# A minibinder on the sheet of a DUF3224 protein

The surface covered by this 64-residue minibinder is a stretch of β-sheet and its bordering loops, where aromatic and aliphatic side chains lie among polar ones. It belongs to a DUF3224 domain-containing protein from Pseudonocardiaceae.

Target sequence: MHITAKFEITGWDQVTYDEPTDGPPLGEATITKAYTGALDGTGHVRMLACQTGDGPTDGAGYMAQERVIGSLEGKTGTFVLQHGACGGPDGTEQYGFIVPNTGTGELTALTGTCRVQHGEITLDYRLG

Starting binder: MKEFVKDYTEEVAGYTFDIRLEKDGDDFVFYIKYDGVNYPVVLPDDYDVEELRSTLLLIALFPV

In silico complex, binder last:
């Protein structure tokens, strides 16, 4: 199954948690999202991030763990995503997974991958 | 009740953000618009400006 859903960011609280004397600082954020469409509900994100400069070719990366609560194509439950990206002068690589066996309710057999863009998520998934 | 402070444009590292700033007690709420998405970011009213700059860059670089 392949779906695309829209999302809005509904909250973003960020702090720097590691400020070494050498090397870049590390940050973390708590982010909330509202999904609409084929995926309908909320996302609850913990993110870790690192930036080494201001520009898109400087090294930067993030990793996120997210609990989704709601419905996927009319099936109700919860599940966990892990997604992130890492980029630098040679471009950006992105990944996203539905963590196996995290589905609840009608989503207990849910597996697959995800891709995140600004305001939009794509899932390639299976139920059972 | 939130109190309106200003609407402005911020430019960081070539990325442009439209921002509505409101004050809510001891916090600022930055309603940041980037690439058609709104980001309601809360920082304390004594926030470090580098914290805002870092947040804006993360928003532009990573779609989360």
């Amino acid at each position: 199954m392949h779906i695309t859903a829209k999302f809005e960011i509904t909250g973003w609280d960020q702090v720097t948690y590691d400020e070494p004397t050498d090397g870049p600082p590390l940050g973390e954020a708590t982010i909330t999202k509202a999904y609409t469409g084929a995926l309908d509900g909320t996302g609850h994100v913990r993110m870790l991030a690192c930036q080494t400069g201001d520009g898109p070719t400087d090294g930067a990366g993030y990793m996120a763990q997210e609990r989704v609560i709601g419905s996927l194509e009319g099936k109700t439950g919860t599940f966990v995503l892990q997604h992130g990206a890492c980029g630098g002068p040679d471009g950006t690589e992105q990944y996203g997974f539905i963590v196996p066996n995290t589905g609840t309710g009608e989503l207990t057999a849910l597996t697959g991958t995800c891709r995140v863009q600004h305001g939009e998520i794509t899932l390639d998934y299976r139920l059972g | 009740m939130k109190e309106f402070v200003k609407d402005y444009t911020e430019e960081v590292a070539g990325y442009t953000f439209d921002i509505r700033l409101e004050k809510d007690g001891d916090d600022f709420v930055f309603y940041i618009k980037y690439d058609g998405v709104n980001y309601p970011v809360v920082l304390p009213d004594d926030y470090d400006v580098e914290e805002l700059r870092s947040t804006l860059l993360l928003i532009a670089l990573f779609p989360v």

The binder meets this surface mainly through its fourth strand, its helix and its C-terminal loop. All structures and binding effects here are computed, not measured. Each mutant is made from the parent sequence, meaning the best design so far, and replaces it only if predicted to bind better.

## Phe62Thr and Val64Asp

The binder bearing Phe62Thr and Val64Asp is predicted to engage the target far less tightly than the parent sequence does. In the parent's C-terminal loop, Phe62 rests on target Ala60, Gly61, Tyr62 and Ala85, and Val64 on target Ile31 and Tyr62. The mutant cannot be placed reliably. Polar side chains probably suit this nonpolar patch poorly, though the two effects cannot be separated.

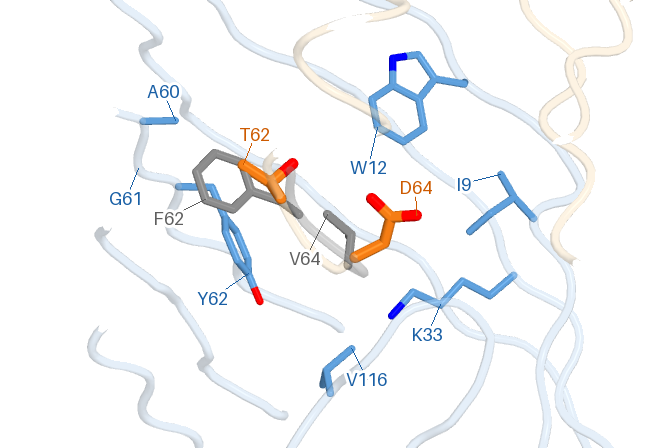
Phe62Thr and Val64Asp, with old side chains in gray, new ones in orange, and target Ile9, Trp12, Lys33, Ala60, Gly61, Tyr62 and Val116 in blue. Here and below, any dashes link polar atoms that lie close in one sampled model; only those that persist from model to model count as bonds in the text.

## Glu51Gln

The takeaway for Glu51Gln is that predicted binding holds about steady. The glutamate, in the binder's helix, only grazes target Gln14, whereas the new amide hydrogen-bonds to that residue's backbone. Such a bond may do little more than replace one to water. Glu51 stays.

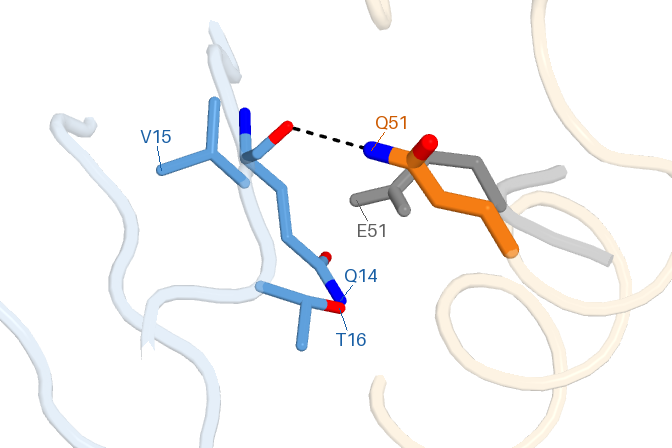
Glu51Gln beside target Gln14, Val15 and Thr16.

## Val42Leu

Following Val42Leu, the modelled complex shows essentially unchanged binding. Either side chain, on the binder's fourth strand, merely brushes target Trp12 and Asp13, so the extra carbon seems to find nothing to cover. The valine is retained.

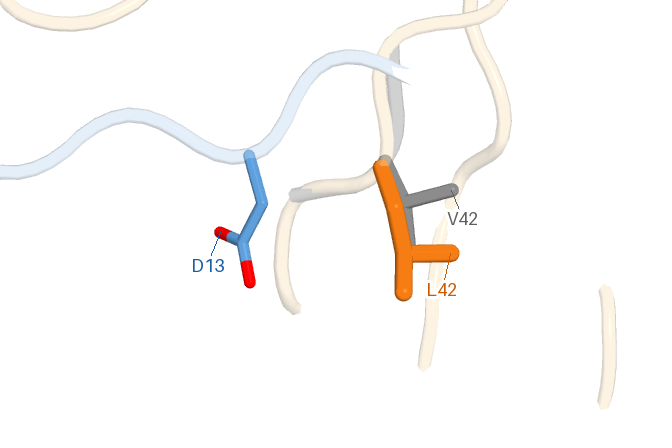
Val42Leu near target Asp13.

## Tyr34Arg and Glu51Ala

In a word, the prediction for Tyr34Arg with Glu51Ala is worse. Tyr34, on the binder's third strand, lies against target His118. Arginine offers a hydrogen bond instead, and binder Asp35 and Val37 lose their contacts with that histidine. Ala51 has no lasting target contact. Looser packing around the histidine is a plausible cause, but neither mutation is isolated, and both are dropped.

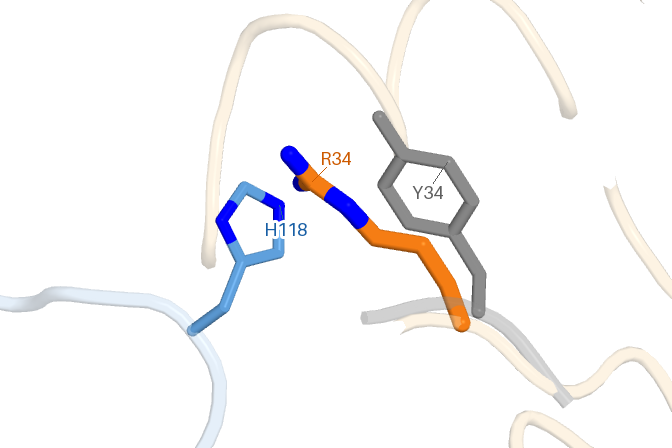
Tyr34Arg beside target His118.

## Pro40Thr

The binder bearing Pro40Thr is expected to hold the target more tightly than the parent sequence does. Pro40, on the fourth strand, touches target Ile9 and Thr10 and shares a backbone hydrogen bond with target Trp12. Threonine keeps that bond and adds another to the backbone of Ile9. Nearby, binder Asn38 gains a hydrogen bond to target Glu8, although the salt bridge from binder Arg53 to target Asp54 is lost.

Proline lacks a backbone NH, so replacing it probably lets the two strands pair more fully. Thr40 enters the parent sequence.

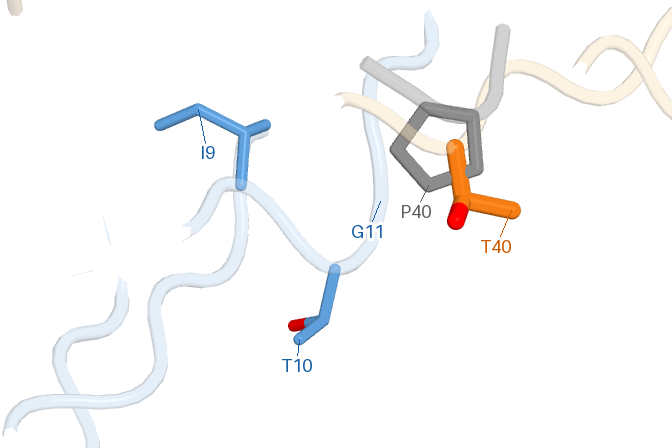
Pro40Thr alongside target Ile9, Thr10 and Gly11.

## Val37Trp and Thr55Phe

With Val37Trp and Thr55Phe, computed binding deteriorates sharply. In the parent, Val37 sits against target His118 and Gly119, while Thr55 touches target Trp12 and hydrogen-bonds to target Gln14. No dependable arrangement emerges for the mutant. Either large ring might crowd a site fitted to a small branched residue, and neither is kept.

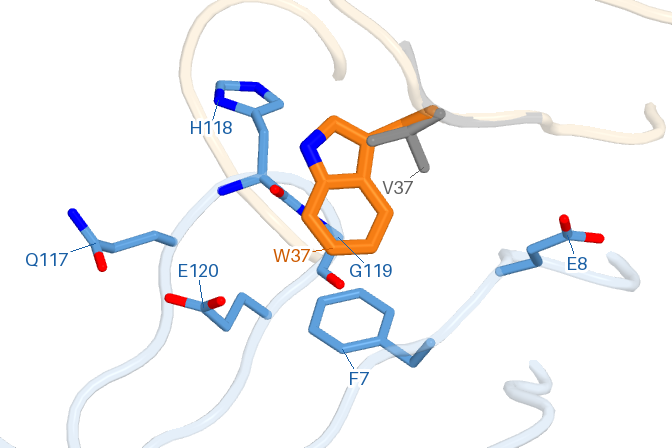
Val37Trp, with the mutant laid onto the parent's pose, near target Phe7, Glu8, Gln117, His118, Gly119 and Glu120.

## Tyr34Leu

Following Tyr34Leu, the complex is predicted to show impaired binding. Leucine fails to maintain the tyrosine's contact with target His118, and binder Tyr39 loses target Trp12. Together with the earlier arginine mutant, this suggests that a flat ring suits the histidine better than an aliphatic or charged chain. Tyr34 remains.

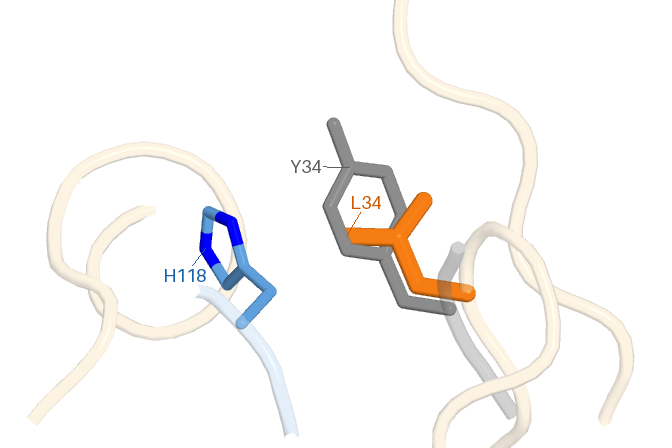
Tyr34Leu beside target His118.

## Ala13Tyr and Leu61Ile

For Ala13Tyr with Leu61Ile, the computed verdict is better. Binder position 13, in a loop, touches target Asp54 as either residue. In the helix, Leu61 only skims target Gln51 and Ala60, whereas isoleucine settles against target Gln51, Gly55 and Pro56. Branching closer to the backbone may fit this rim better, though this mutant alone cannot apportion the gain. Both mutations join the parent sequence.

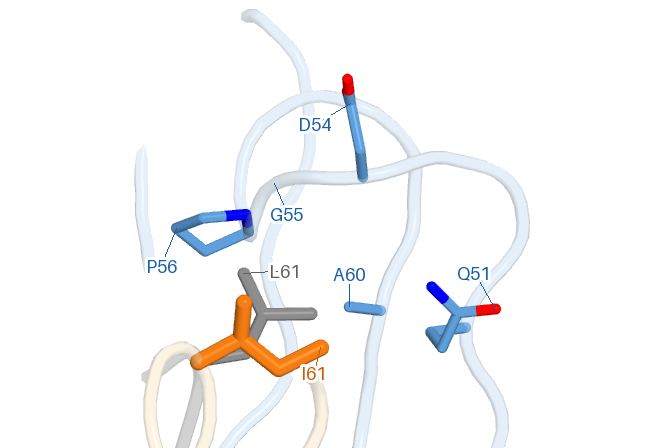
Leu61Ile among target Gln51, Asp54, Gly55, Pro56 and Ala60.

## Leu57Tyr

The Leu57Tyr mutant is predicted to engage the target less tightly than the parent sequence does. The helix leucine leans on target Asp54, while tyrosine contacts target Gln51 and hydrogen-bonds to the backbone of target Gly55. Binder Ile61, one turn along, loses target Gly55 and Pro56. The ring appears to gain its bond at a neighbor's expense, and Leu57 stays.

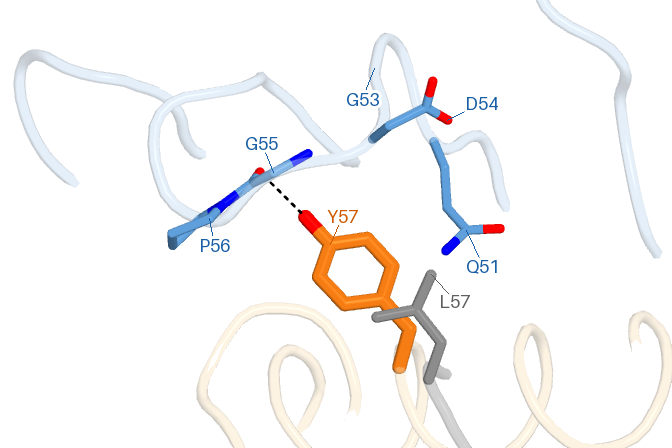
Leu57Tyr near target Gln51, Gly53, Asp54, Gly55 and Pro56.

## Tyr39Val and Thr55Asn

The upshot of Tyr39Val with Thr55Asn is that predicted binding deteriorates greatly. Binder Tyr39 spans target Ile9 and Trp12, but valine touches target His118 instead. Asn55 preserves the threonine's contact with Trp12 and adds target Gln14. Binder Tyr34, Val37 and Asn38 each lose an interaction, hinting that removing the ring unsettles this edge, although the asparagine may share the blame. Both mutations are discarded.

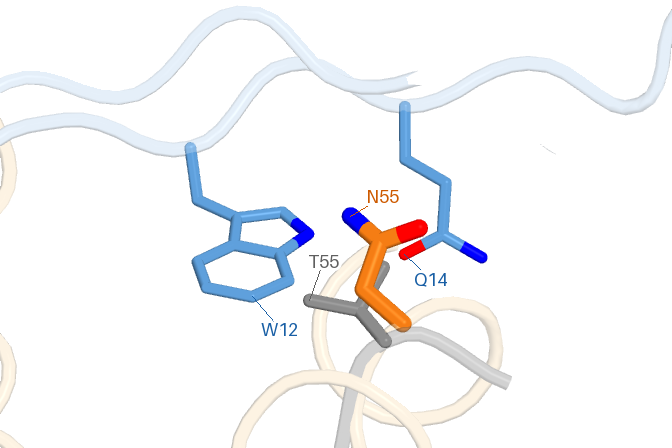
Thr55Asn beside target Trp12 and Gln14.

## Leu58Arg

After Leu58Arg, the modelled complex binds about as well as before. Both helix side chains lie against target Trp12 and Gln14, presumably because arginine's aliphatic stem can stand in for leucine. A hydrogen bond to target Gln51 appears, while binder Ile61 loses target Pro56. The mutation is not adopted.

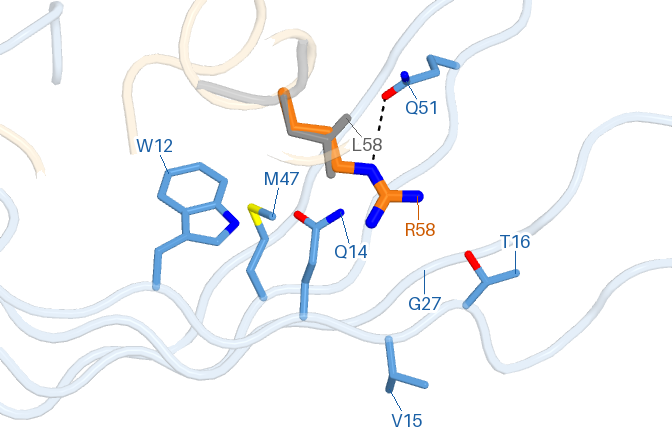
Leu58Arg with target Trp12, Gln14, Met47 and Gln51 among its neighbors.

## Leu58Tyr

Summed up in a word, the prediction for Leu58Tyr is better. Tyrosine retains the contacts with target Trp12 and Gln14 and extends to target Met47 and Ala49. A broad, rigid ring seems to cover nonpolar sheet surface that leucine and arginine leave open in this background. Tyr58 is carried forward.

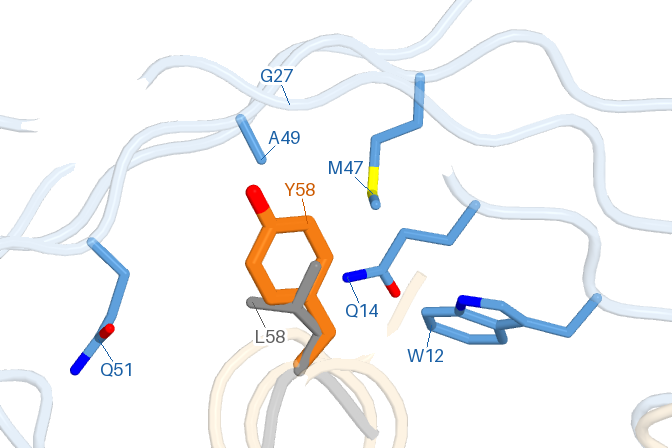
Leu58Tyr among target Trp12, Gln14, Gly27, Met47, Ala49 and Gln51.

## Val64Tyr

The binder bearing Val64Tyr is computed to engage the target much less tightly than the parent sequence does. The terminal valine nestles among target Ile31, Val45 and Tyr62. Tyrosine keeps the backbone hydrogen bond to target Lys33 but trades Val45 for target Trp12 and Met47. Meanwhile binder Tyr39 loses Trp12, binder Tyr58 loses Met47, and binder Ala60 loses its backbone hydrogen bond to target His118. The ring probably competes for space already well filled, and Val64 stays.

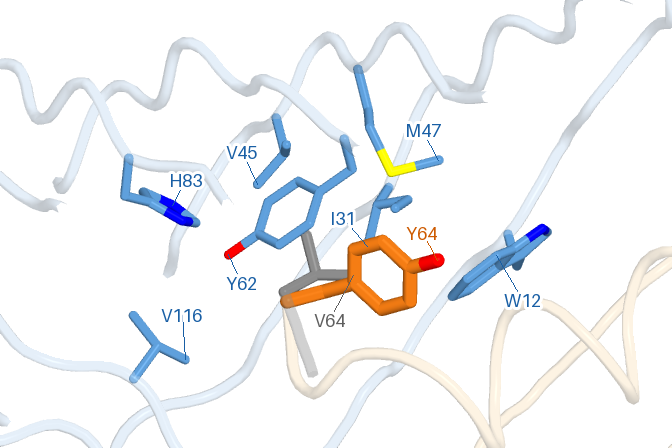
Val64Tyr among target Trp12, Ile31, Val45, Met47, Tyr62, His83 and Val116.

## Ile59Met

For Ile59Met, expected binding holds roughly steady. Both helix residues touch target Trp12 and hydrogen-bond through the backbone to target His118. One medium-sized nonpolar chain apparently serves as well as the other, so the parent sequence stands.

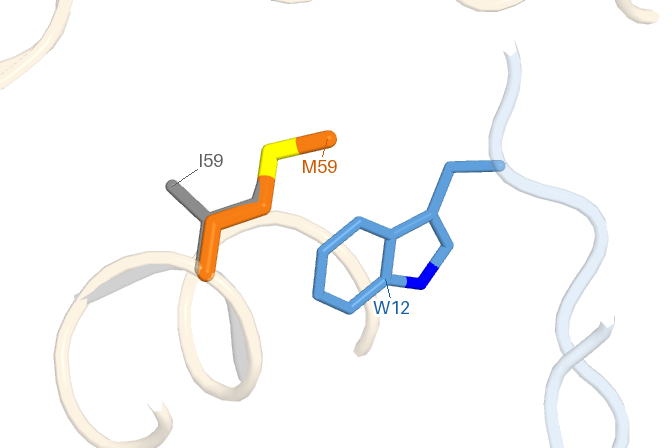
Ile59Met beside target Trp12.

## Leu57Arg and Pro63Met

Following Leu57Arg and Pro63Met, the complex shows impaired predicted binding. Arg57 keeps the leucine's contact with target Gln51 but loses target Asp54, as tyrosine did. Binder Pro63 fits against target Tyr62, Val116, Gln117 and His118, whereas methionine gives up Val116 and meets Tyr62 through a backbone hydrogen bond. The backbones of binder Ile59 and Ala60 also release His118. Proline's rigidity may help position the end of the helix, but either mutation could be responsible, and neither is kept.

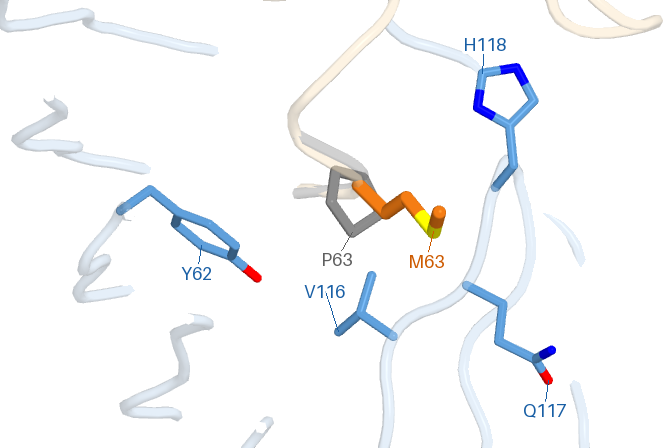
Pro63Met near target Tyr62, Val116, Gln117 and His118.

## Asp27Tyr

The word for the predicted effect of Asp27Tyr is neutral. Neither residue at this third-strand position makes a persistent target contact, which probably explains the indifference. Asp27 remains.

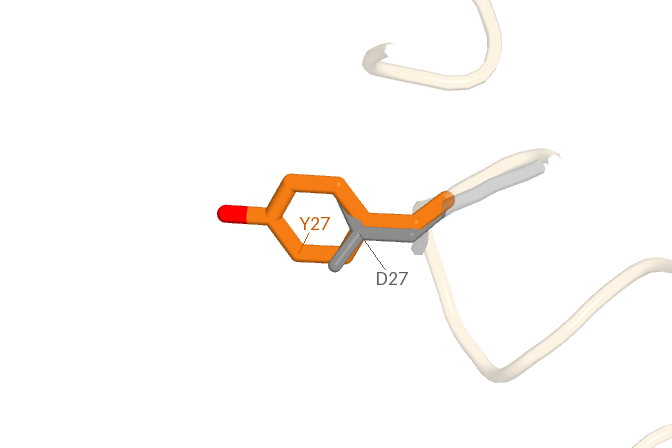
Asp27Tyr, with no target residue close enough to be drawn.

## Tyr13Ala

The binder bearing the reversion Tyr13Ala is predicted to engage the target about as tightly as the parent sequence does. Alanine still touches target Asp54, and binder Arg53 regains its salt bridge there, while binder Leu57 and Ile61 shed some packing. The ring thus looks dispensable, pointing to Leu61Ile as the likelier source of their joint gain. With no improvement from reverting, Tyr13 stays.

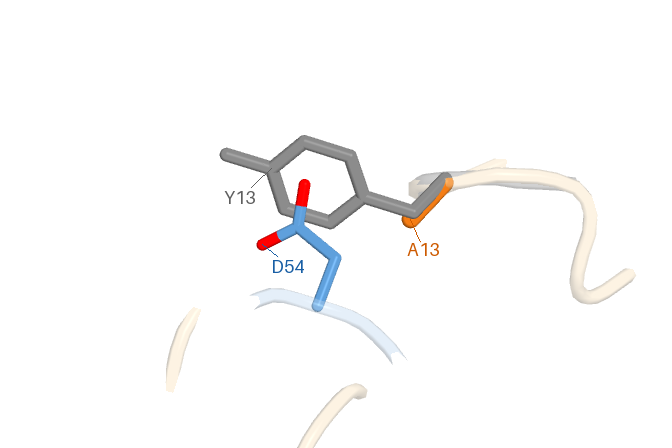
Tyr13Ala beside target Asp54.

## The final design and what the target asks of a binder

The best design combines Ala13Tyr, Pro40Thr, Leu58Tyr and Leu61Ile. It is predicted to bind far better than the starting binder, with a confidently modelled interface.

Final binder: MKEFVKDYTEEVYGYTFDIRLEKDGDDFVFYIKYDGVNYTVVLPDDYDVEELRSTLLYIAIFPV

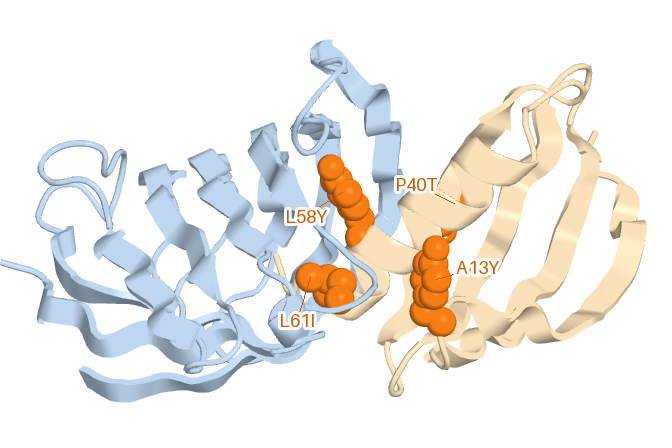
The whole final complex, with the target in pale blue, the binder in pale orange and the side chains that differ from the start as orange spheres.

The predictions favor a binder that pairs a strand with the target's backbone at Ile9 and Trp12, helped by threonine in place of proline at binder position 40. They also favor surrounding target Trp12 with binder Tyr39, Thr55, isoleucine or methionine at 59, and a tyrosine at 58 that reaches on to target Met47 and Ala49. At the rims, they prefer the ring of binder Tyr34 against target His118, and branched aliphatic residues, binder Leu57 and Ile61, against the target stretch from Asp54 to Pro56. The binder's Phe62, Pro63 and compact Val64 complete the nonpolar cover.

The same predictions argue against tyrosine at binder position 57 or 64, where new contacts seem to displace existing ones, and against leucine at 34. On the less certain evidence of paired mutations, they also discourage polar residues at 62 and 64, large rings at 37 and 55, and the loss of Tyr39 or Pro63. Added side-chain hydrogen bonds from positions 51 and 58 bring no clear predicted benefit. The gains accompany fuller backbone pairing and side chains shaped to the surface still left open.